Designing a minibinder against an Asgard Longin domain

The target is a FUZ/MON1/HPS1 first Longin domain-containing protein from the Asgard group.

Target sequence: MADDVLILKTSGVPLFAKCYGGQTCKNHPDHALQSGFLAALFSFSKEAFSSNGVKSVIFEDFKLDFKVDEENDLIVVLTNPLEEDERKIKKQLSDTHKTFVEKYHPIINSFVYNTNLFADFDQDLVKLNVVSNNAKKDLPLEKIPFWKKIFVRKK

Starting binder: GRVRIRIELRFDNPSIPLDIEADDDREDLVDALASQFFDYAAAVGFDDDDGDDDDEDLRSALRAAAEGLVSYTRSRRRQ

In silico complex, binder last:
């Protein structure tokens, strides 16, 4: 199951970003930083190699897995444990991408990107079994540190 | 103290293993990772014939990627 889902334009503009659990959520991932460096890797891949683009980034104890859609200039990103089955991840990436494009195709290629337009995609991710049902849900996009909103501020 | 970072970047054709060891300082880690990333990309077919502006853009992009990769690695260690 994915701990985090990020969907962005290849330009680096995030459309949907939500953290669902694990150490990833505990460390409050910076989805804007993720989007920036992934766009940089995509640009590098196009310059240095064929049009295949980036597939994954593997850290010591977790990995990012990607599907690139050059037709819509989208990158779909899942954060997974290292031991997660690659065939399952490939299916989850495909299902996530297909569902997102089918649902939002009227606005994906517009110049108006309001992350609130994509906010209800969370329900689709649960239905697709991409994210865990027992994962703690995080706040919607424009990431606000969870502790700042719920535990520290009373206003 | 010194830290070791191991990251593998997988593309369809090549995989780029990054394995650095440096002082636990953000700039030192970014410098080491970006340098290794650029050297490996050059070795697998990066073409310098494209001109100076293209080289500067690619170096900047690689450094931005290294900064993001370092951020993830450091955030995981603070648990």
């Amino acid at each position: 199951m994915a701990d985090d889902v990020l969907i962005l334009k290849t330009s680096g503009v995030p459309l949907f970003a939500k953290c669902y659990g694990g150490q990833t959520c505990k460390n409050h991932p910076d989805h804007a930083l993720q989007s920036g460096f992934l766009a940089a890797l995509f640009s590098f891949s196009k310059e240095a190699f064929s049009s295949n683009g980036v597939k994954s980034v593997i850290f010591e104890d977790f990995k990012l897995d990607f599907k690139v859609d050059e037709e819509n200039d989208l990158i779909v990103v899942l954060t997974n444990p290292l031991e997660e089955d690659e065939r399952k991840i490939k299916k989850q990436l495909s299902d996530t991408h297909k569902t997102f494009v089918e649902k939002y195709h009227p606005i994906i290629n517009s110049f108006v990107y309001n992350t609130n337009l994509f906010a209800d995609f969370d329900q689709d991710l649960v239905k697709l079994n991409v994210v865990s049902n027992n994962a703690k849900k995080d706040l919607p996009l424009e990431k606000i540190p969870f502790w700042k909103k719920i535990f520290v501020r009373k206003k | 103290g010194r830290v070791r970072i191991r990251i593998e970047l997988r593309f369809d054709n090549p995989s780029i293993p990054l394995d650095i060891e440096a002082d636990d300082d953000r700039e030192d880690l970014v410098d080491a990772l970006a340098s290794q990333f650029f050297d490996y990309a050059a070795a697998v077919g990066f073409d310098d014939d494209d001109g100076d502006d293209d080289d500067e853009d690619l170096r900047s992009a690689l450094r931005a990627a290294a900064e993001g990769l370092v951020s993830y690695t450091r955030s995981r260690r603070r648990q």

Every structure and effect on binding described here is a model's prediction, not a measurement.

The first step mutates the binder's Ile7 to Met, Arg10 to Glu and Pro14 to Ala, and it comes out behind in the prediction. Met7 still rests on target Phe59, and Ala14 on target Phe49. Glu10, on the binder's first strand, keeps the backbone hydrogen bonds to target Lys55 and Ser56 but loses arginine's salt bridge to target Glu86. The charge reversal may be the cost, though any of the three mutations could contribute.

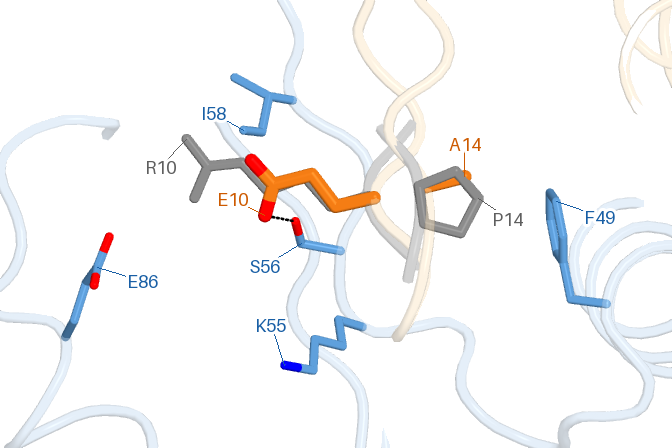
Arg10 to Glu and Pro14 to Ala near target Phe49, Lys55, Ser56 and Glu86, with old side chains gray, new ones orange and target residues blue. Dashes in these pictures mark polar contacts in a single prediction; the text follows the consensus of the predictions, so the two can differ.

Next, Arg6 to Ile and Arg76 to Glu put the design behind its parent, which is still the starting binder. Isoleucine cannot replace the first strand's salt bridge to target Glu60. On the second helix, Glu76 gives up arginine's packing against target Phe62 and only grazes target Asn27. Both losses plausibly matter.

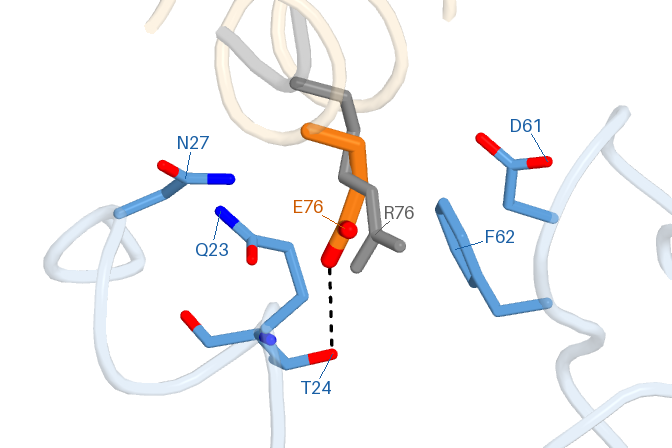
Arg76 to Glu, with target Thr24, Asn27 and Phe62.

Ile16 to Val, Leu69 to Arg and Ser71 to Thr fall far behind in the prediction. The model cannot place this binder with confidence, so there are no new contacts to read. In the parent, Leu69 lies against target Phe37 and Phe59. Forcing a charge into that oily patch looks more disruptive than the two conservative swaps.

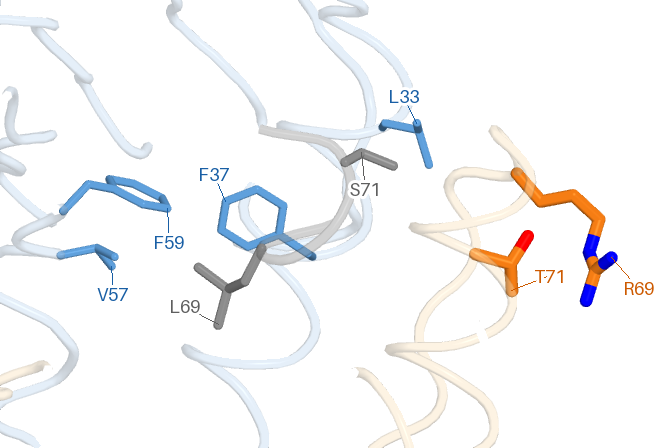
Leu69 to Arg and Ser71 to Thr, laid onto the parent's pose, with target Leu33, Phe37 and Phe59.

With Asp12 to Pro and Ala65 to Leu, the design comes out ahead. In the loop after the first strand, Pro12 trades a salt bridge with target Lys55 for packing against that residue and target Ser51. On the second helix, Ala65 reached only target Leu41, while leucine also meets target Phe37, Ala40 and Phe44. Filling that hydrophobic space is a likely benefit, and proline may stiffen the loop. This design becomes the parent.

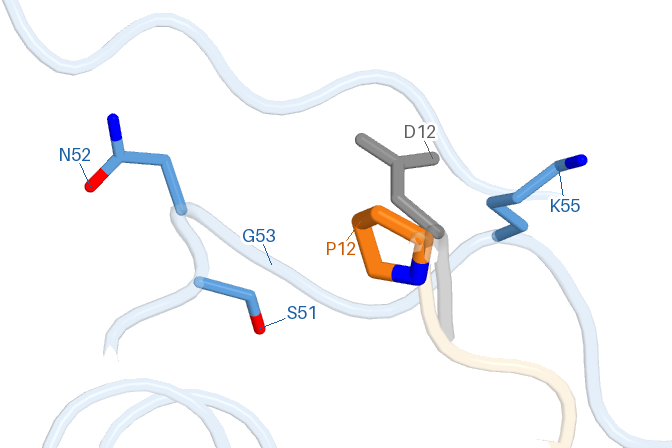
Asp12 to Pro, with target Ser51, Asn52 and Lys55.

Arg10 to Ser and Gly45 to Ala leave the prediction far behind the new parent. Position 45 has no stable target contact either way, but the binder's first strand slips. Ser10 pairs with the backbone of target Asn52 and Gly53 instead of Lys55 and Ser56, and binder Arg6 replaces Glu8 opposite target Ile58, losing its salt bridge. Arginine's long side chain, which lay against target Ile58, may help keep the strands aligned.

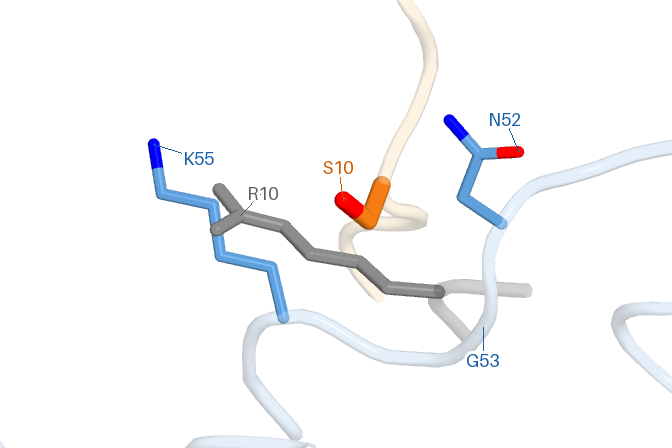
Arg10 to Ser, with the parent laid onto the new pose, beside target Asn52, Gly53 and Lys55.

A step combining Arg6 to His, Ile7 to Tyr and Gln79 to Ser comes out behind. His6 makes a hydrogen bond involving backbone with target Glu60, in place of the salt bridge. Tyr7 stays on target Phe59, and the shorter Ser79 at the binder's tip loses contact with target Gln23. Both replacements of Arg6 have accompanied a setback, suggesting that its charge is useful.

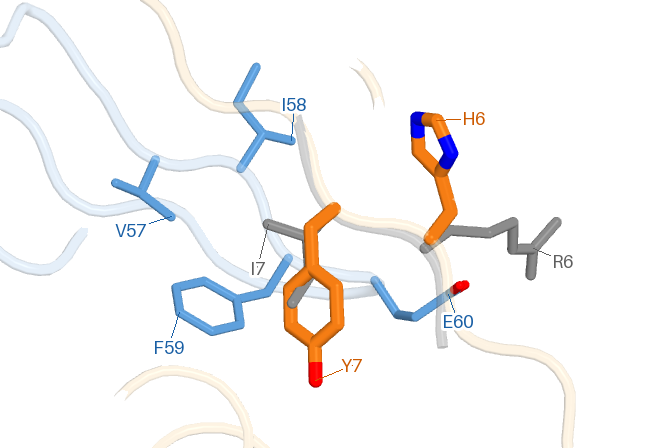
Arg6 to His and Ile7 to Tyr, with target Ile58, Phe59 and Glu60.

Asn13 to Glu and Asp57 to Arg finish level with the parent. Neither the loop position nor the helix position holds a steady contact with the target, before or after, which fits the lack of change. The parent stays.

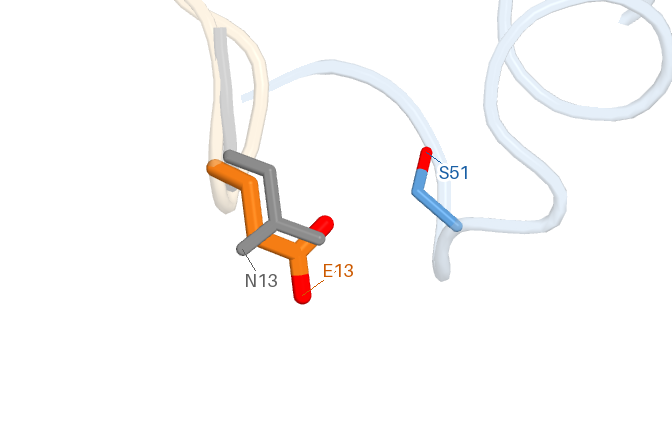
Asn13 to Glu, with target Ser51.

Ile16 to Phe and Ser75 to Tyr also leave the prediction about where it was. On the second strand, Phe16 adds target Phe44 to the existing contact with Phe49. Tyr75 swaps a hydrogen bond with target Asn27 for one with Thr24 and lies against all of target Thr24, Asn27 and His28, while binder Arg76 loses its own bond to Thr24. Gains and losses may cancel, and neither mutation is kept.

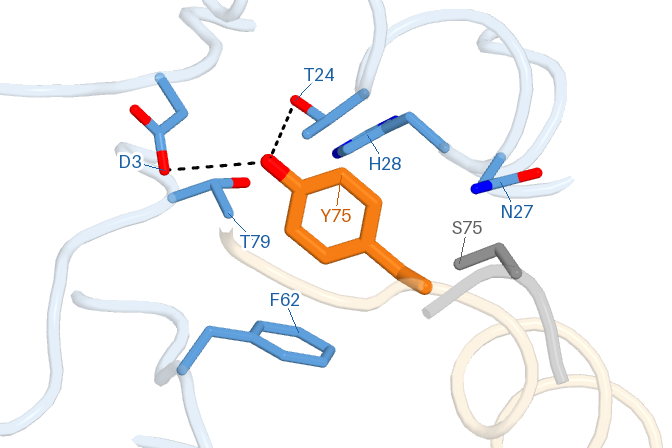
Ser75 to Tyr, with the parent laid onto the new pose, among target Thr24, Asn27 and His28.

Pairing Leu69 to Ala with Ser75 to Tyr drops the design far behind. Alanine still touches target Phe37 but cannot reach Phe59, and the binder's nearby Tyr72 loses its hold on target Phe37. Tyr75 now rests on target Pro29. Since that tyrosine was tolerated in the previous step, the likelier cause is the hollow left at 69, where neither a small nor a charged residue has fared well.

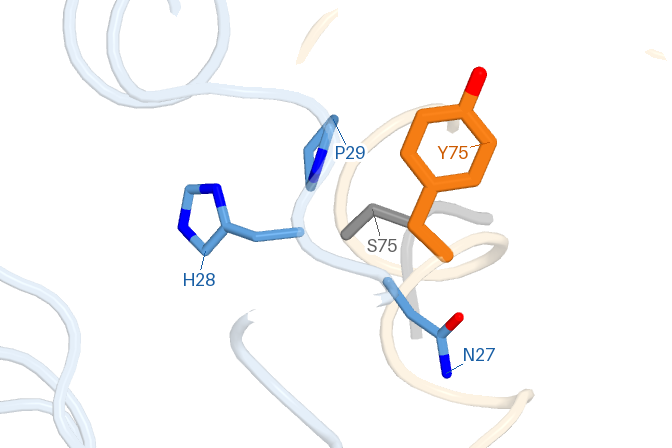
Ser75 to Tyr, with target Asn27, His28 and Pro29.

Phe37 to Ile, Asp57 to Arg and Ser75 to Tyr together move ahead in the prediction, and the binder shifts on the target. Ile37, on the first helix, keeps the contact with target Phe44. Arg57 now forms a salt bridge with target Glu47, while Tyr75 only brushes the target loop from Asn27 to Pro29. Those two mutations brought no gain in earlier combinations, so the smaller residue at 37 may let the helices settle differently, though it is not tested alone. All three pass into the new parent.

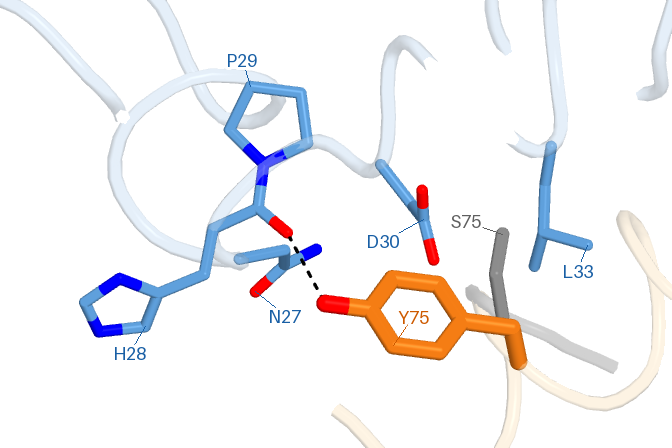
Ser75 to Tyr, with the parent laid onto the new pose, near target Asn27, His28, Pro29 and Leu33.

Asp54 to Arg, Gly68 to Leu and Tyr72 to His, all on the second helix, land far behind. The pose moves, with Arg54 gaining a salt bridge to target Glu47 and Leu68 reaching target Leu33. But where Tyr72 covered target Gln34, Phe37, Phe59 and Phe62, histidine retains only Phe62. The smaller, more polar ring probably suits this aromatic cluster poorly, and the bulk added at 68 may also displace the helix.

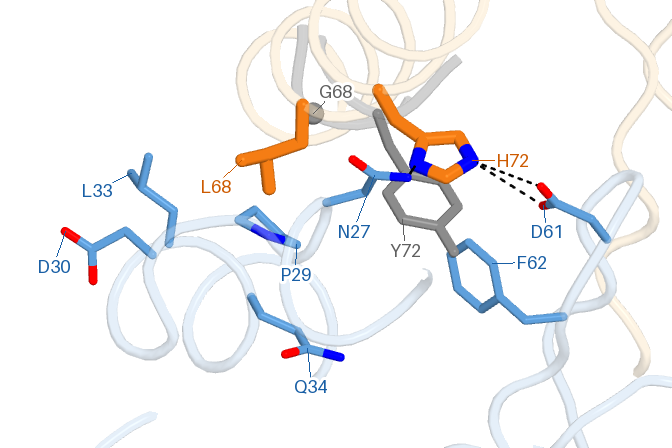
Tyr72 to His and Gly68 to Leu, with the parent laid onto the new pose, near target Leu33, Gln34 and Phe62.

Pro12 to Gln and Ala64 to Trp make no real difference to the prediction. Unlike proline, glutamine can donate a backbone hydrogen bond, and it forms one with target Gly53 while also touching target Lys55. Trp64 reaches target Leu33 and Gly36, bonding to the latter's backbone, where alanine hardly met the target. The contacts do not explain why this brings no gain, and the parent stands.

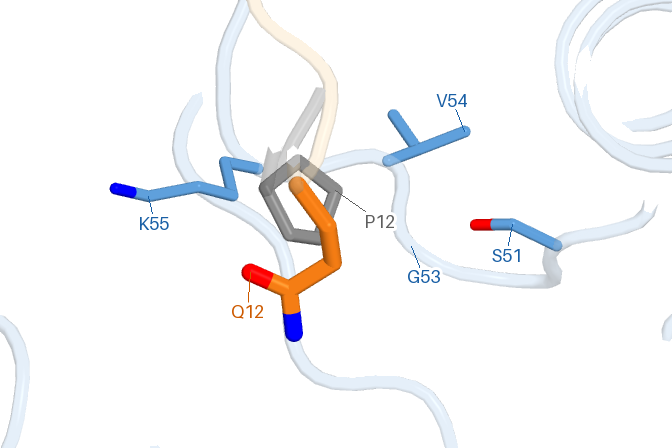
Pro12 to Gln, with target Gly53, Val54 and Lys55.

Arg10 to Glu, this time with Arg26 to Pro, comes out far behind. Glutamate might seem a better neighbor for target Lys55, whose positive charge sits close to Arg10. Instead the strand slips again: Glu10 pairs with target Gly53, and binder Glu8 loses its backbone bond to target Ile58. Pro26 is off the interface but could disturb the first helix. Still, every design lacking Arg10 has lost ground, which suggests that its reach along the target strand outweighs the repulsion.

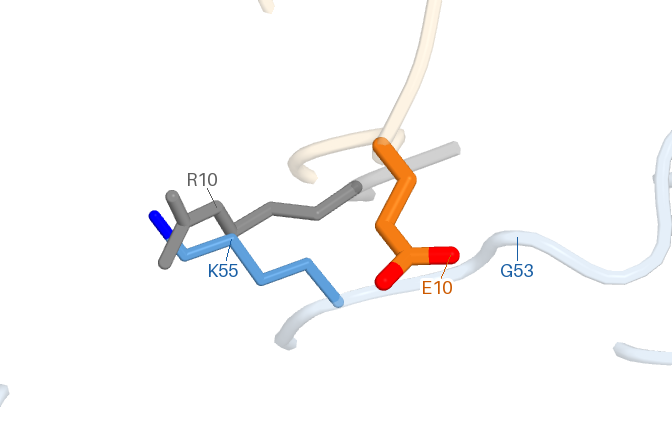
Arg10 to Glu, with the parent laid onto the new pose, beside target Gly53 and Lys55.

Ile7 to Leu, Asn13 to Glu and Ile16 to Phe come out ahead. Leu7 keeps target Phe59 as its partner, Phe16 keeps target Phe44 and Phe49, and Glu13 makes no lasting contact. The pose adjusts, and binder Arg57 now packs against target Glu47 as well. A closer hydrophobic fit is possible, but these similar contacts do not single out a cause. All three mutations are carried forward.

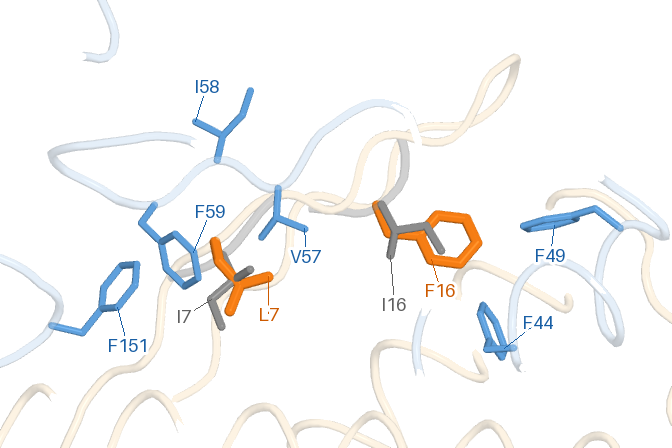
Ile7 to Leu and Ile16 to Phe, with the parent laid onto the new pose, against target Phe44, Phe49 and Phe59.

With Gly45 to His and Gln79 to Asn, the prediction holds steady. His45 gains a contact with target Ala48, and position 79 skims target Asn27 as before. These changes at the rim seem to matter little, and the parent is retained.

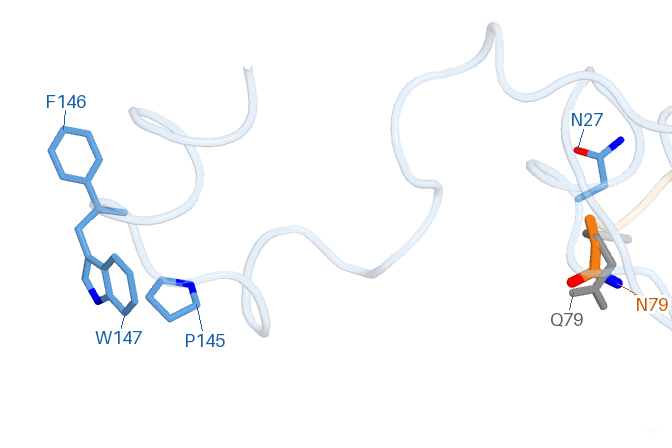
Gln79 to Asn, with target Asn27, Pro145 and Trp147.

Val3 to Leu, Ala64 to Asn and Gln79 to Asn tie with the parent. Position 3 remains off the interface, Asn64 is as marginal to target Ala40 as alanine was, and Asn79 loses a faint contact with target Asn27. Little changes at the interface, and none is kept.

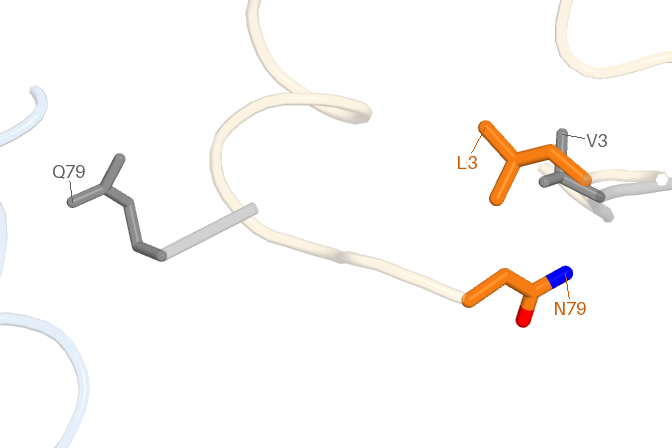
Gln79 to Asn and Val3 to Leu, with the parent laid onto the new pose and no target residue close enough to draw.

The best design is therefore the one made by adding Leu7, Glu13 and Phe16 to a parent carrying Pro12, Ile37, Arg57, Leu65 and Tyr75. It comes out far ahead of the start in the prediction, with a confidently modelled interface.

Final binder: GRVRIRLELRFPEPSFPLDIEADDDREDLVDALASQIFDYAAAVGFDDDDGDDDDERLRSALRALAEGLVSYTRYRRRQ

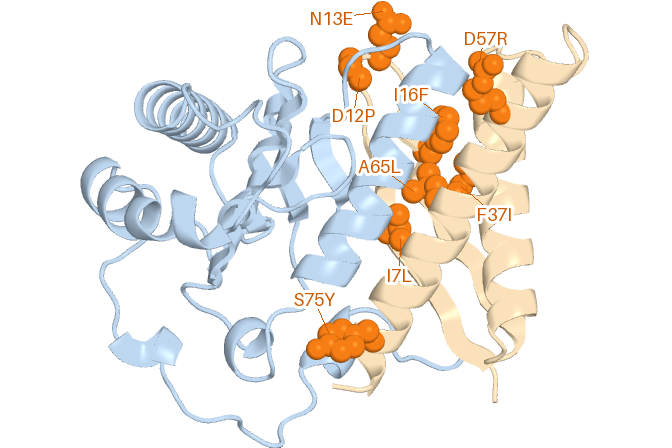
The whole final complex, with the target pale blue, the binder pale orange and side chains that differ from the start as orange spheres.

For this target, the predictions favor a binder strand paired with target Lys55 to Ile58, with arginine at binder position 10 lying along it and arginine at 6 meeting target Glu60. Beside it, they favor broad hydrophobic cover. Binder Leu7 and Leu9 meet target Phe59, Val57 and Leu41, while binder Phe11, Phe16 and Ile37 gather around target Phe44 and Phe49. The second helix does best with leucine at 65 against target Leu41 and Phe44, leucine at 69 against target Phe37, and tyrosine at 72 against target Phe37 and Phe59. Arginine at 57 can pair with target Glu47.

Because the mutations came in groups, these preferences are inferences. The predictions argue against replacing binder Arg6 or Arg10, shrinking or charging Leu69, and putting a smaller, more polar ring at 72. Extra contacts at rim positions such as 45 and 64 bring no evident gain in predicted binding.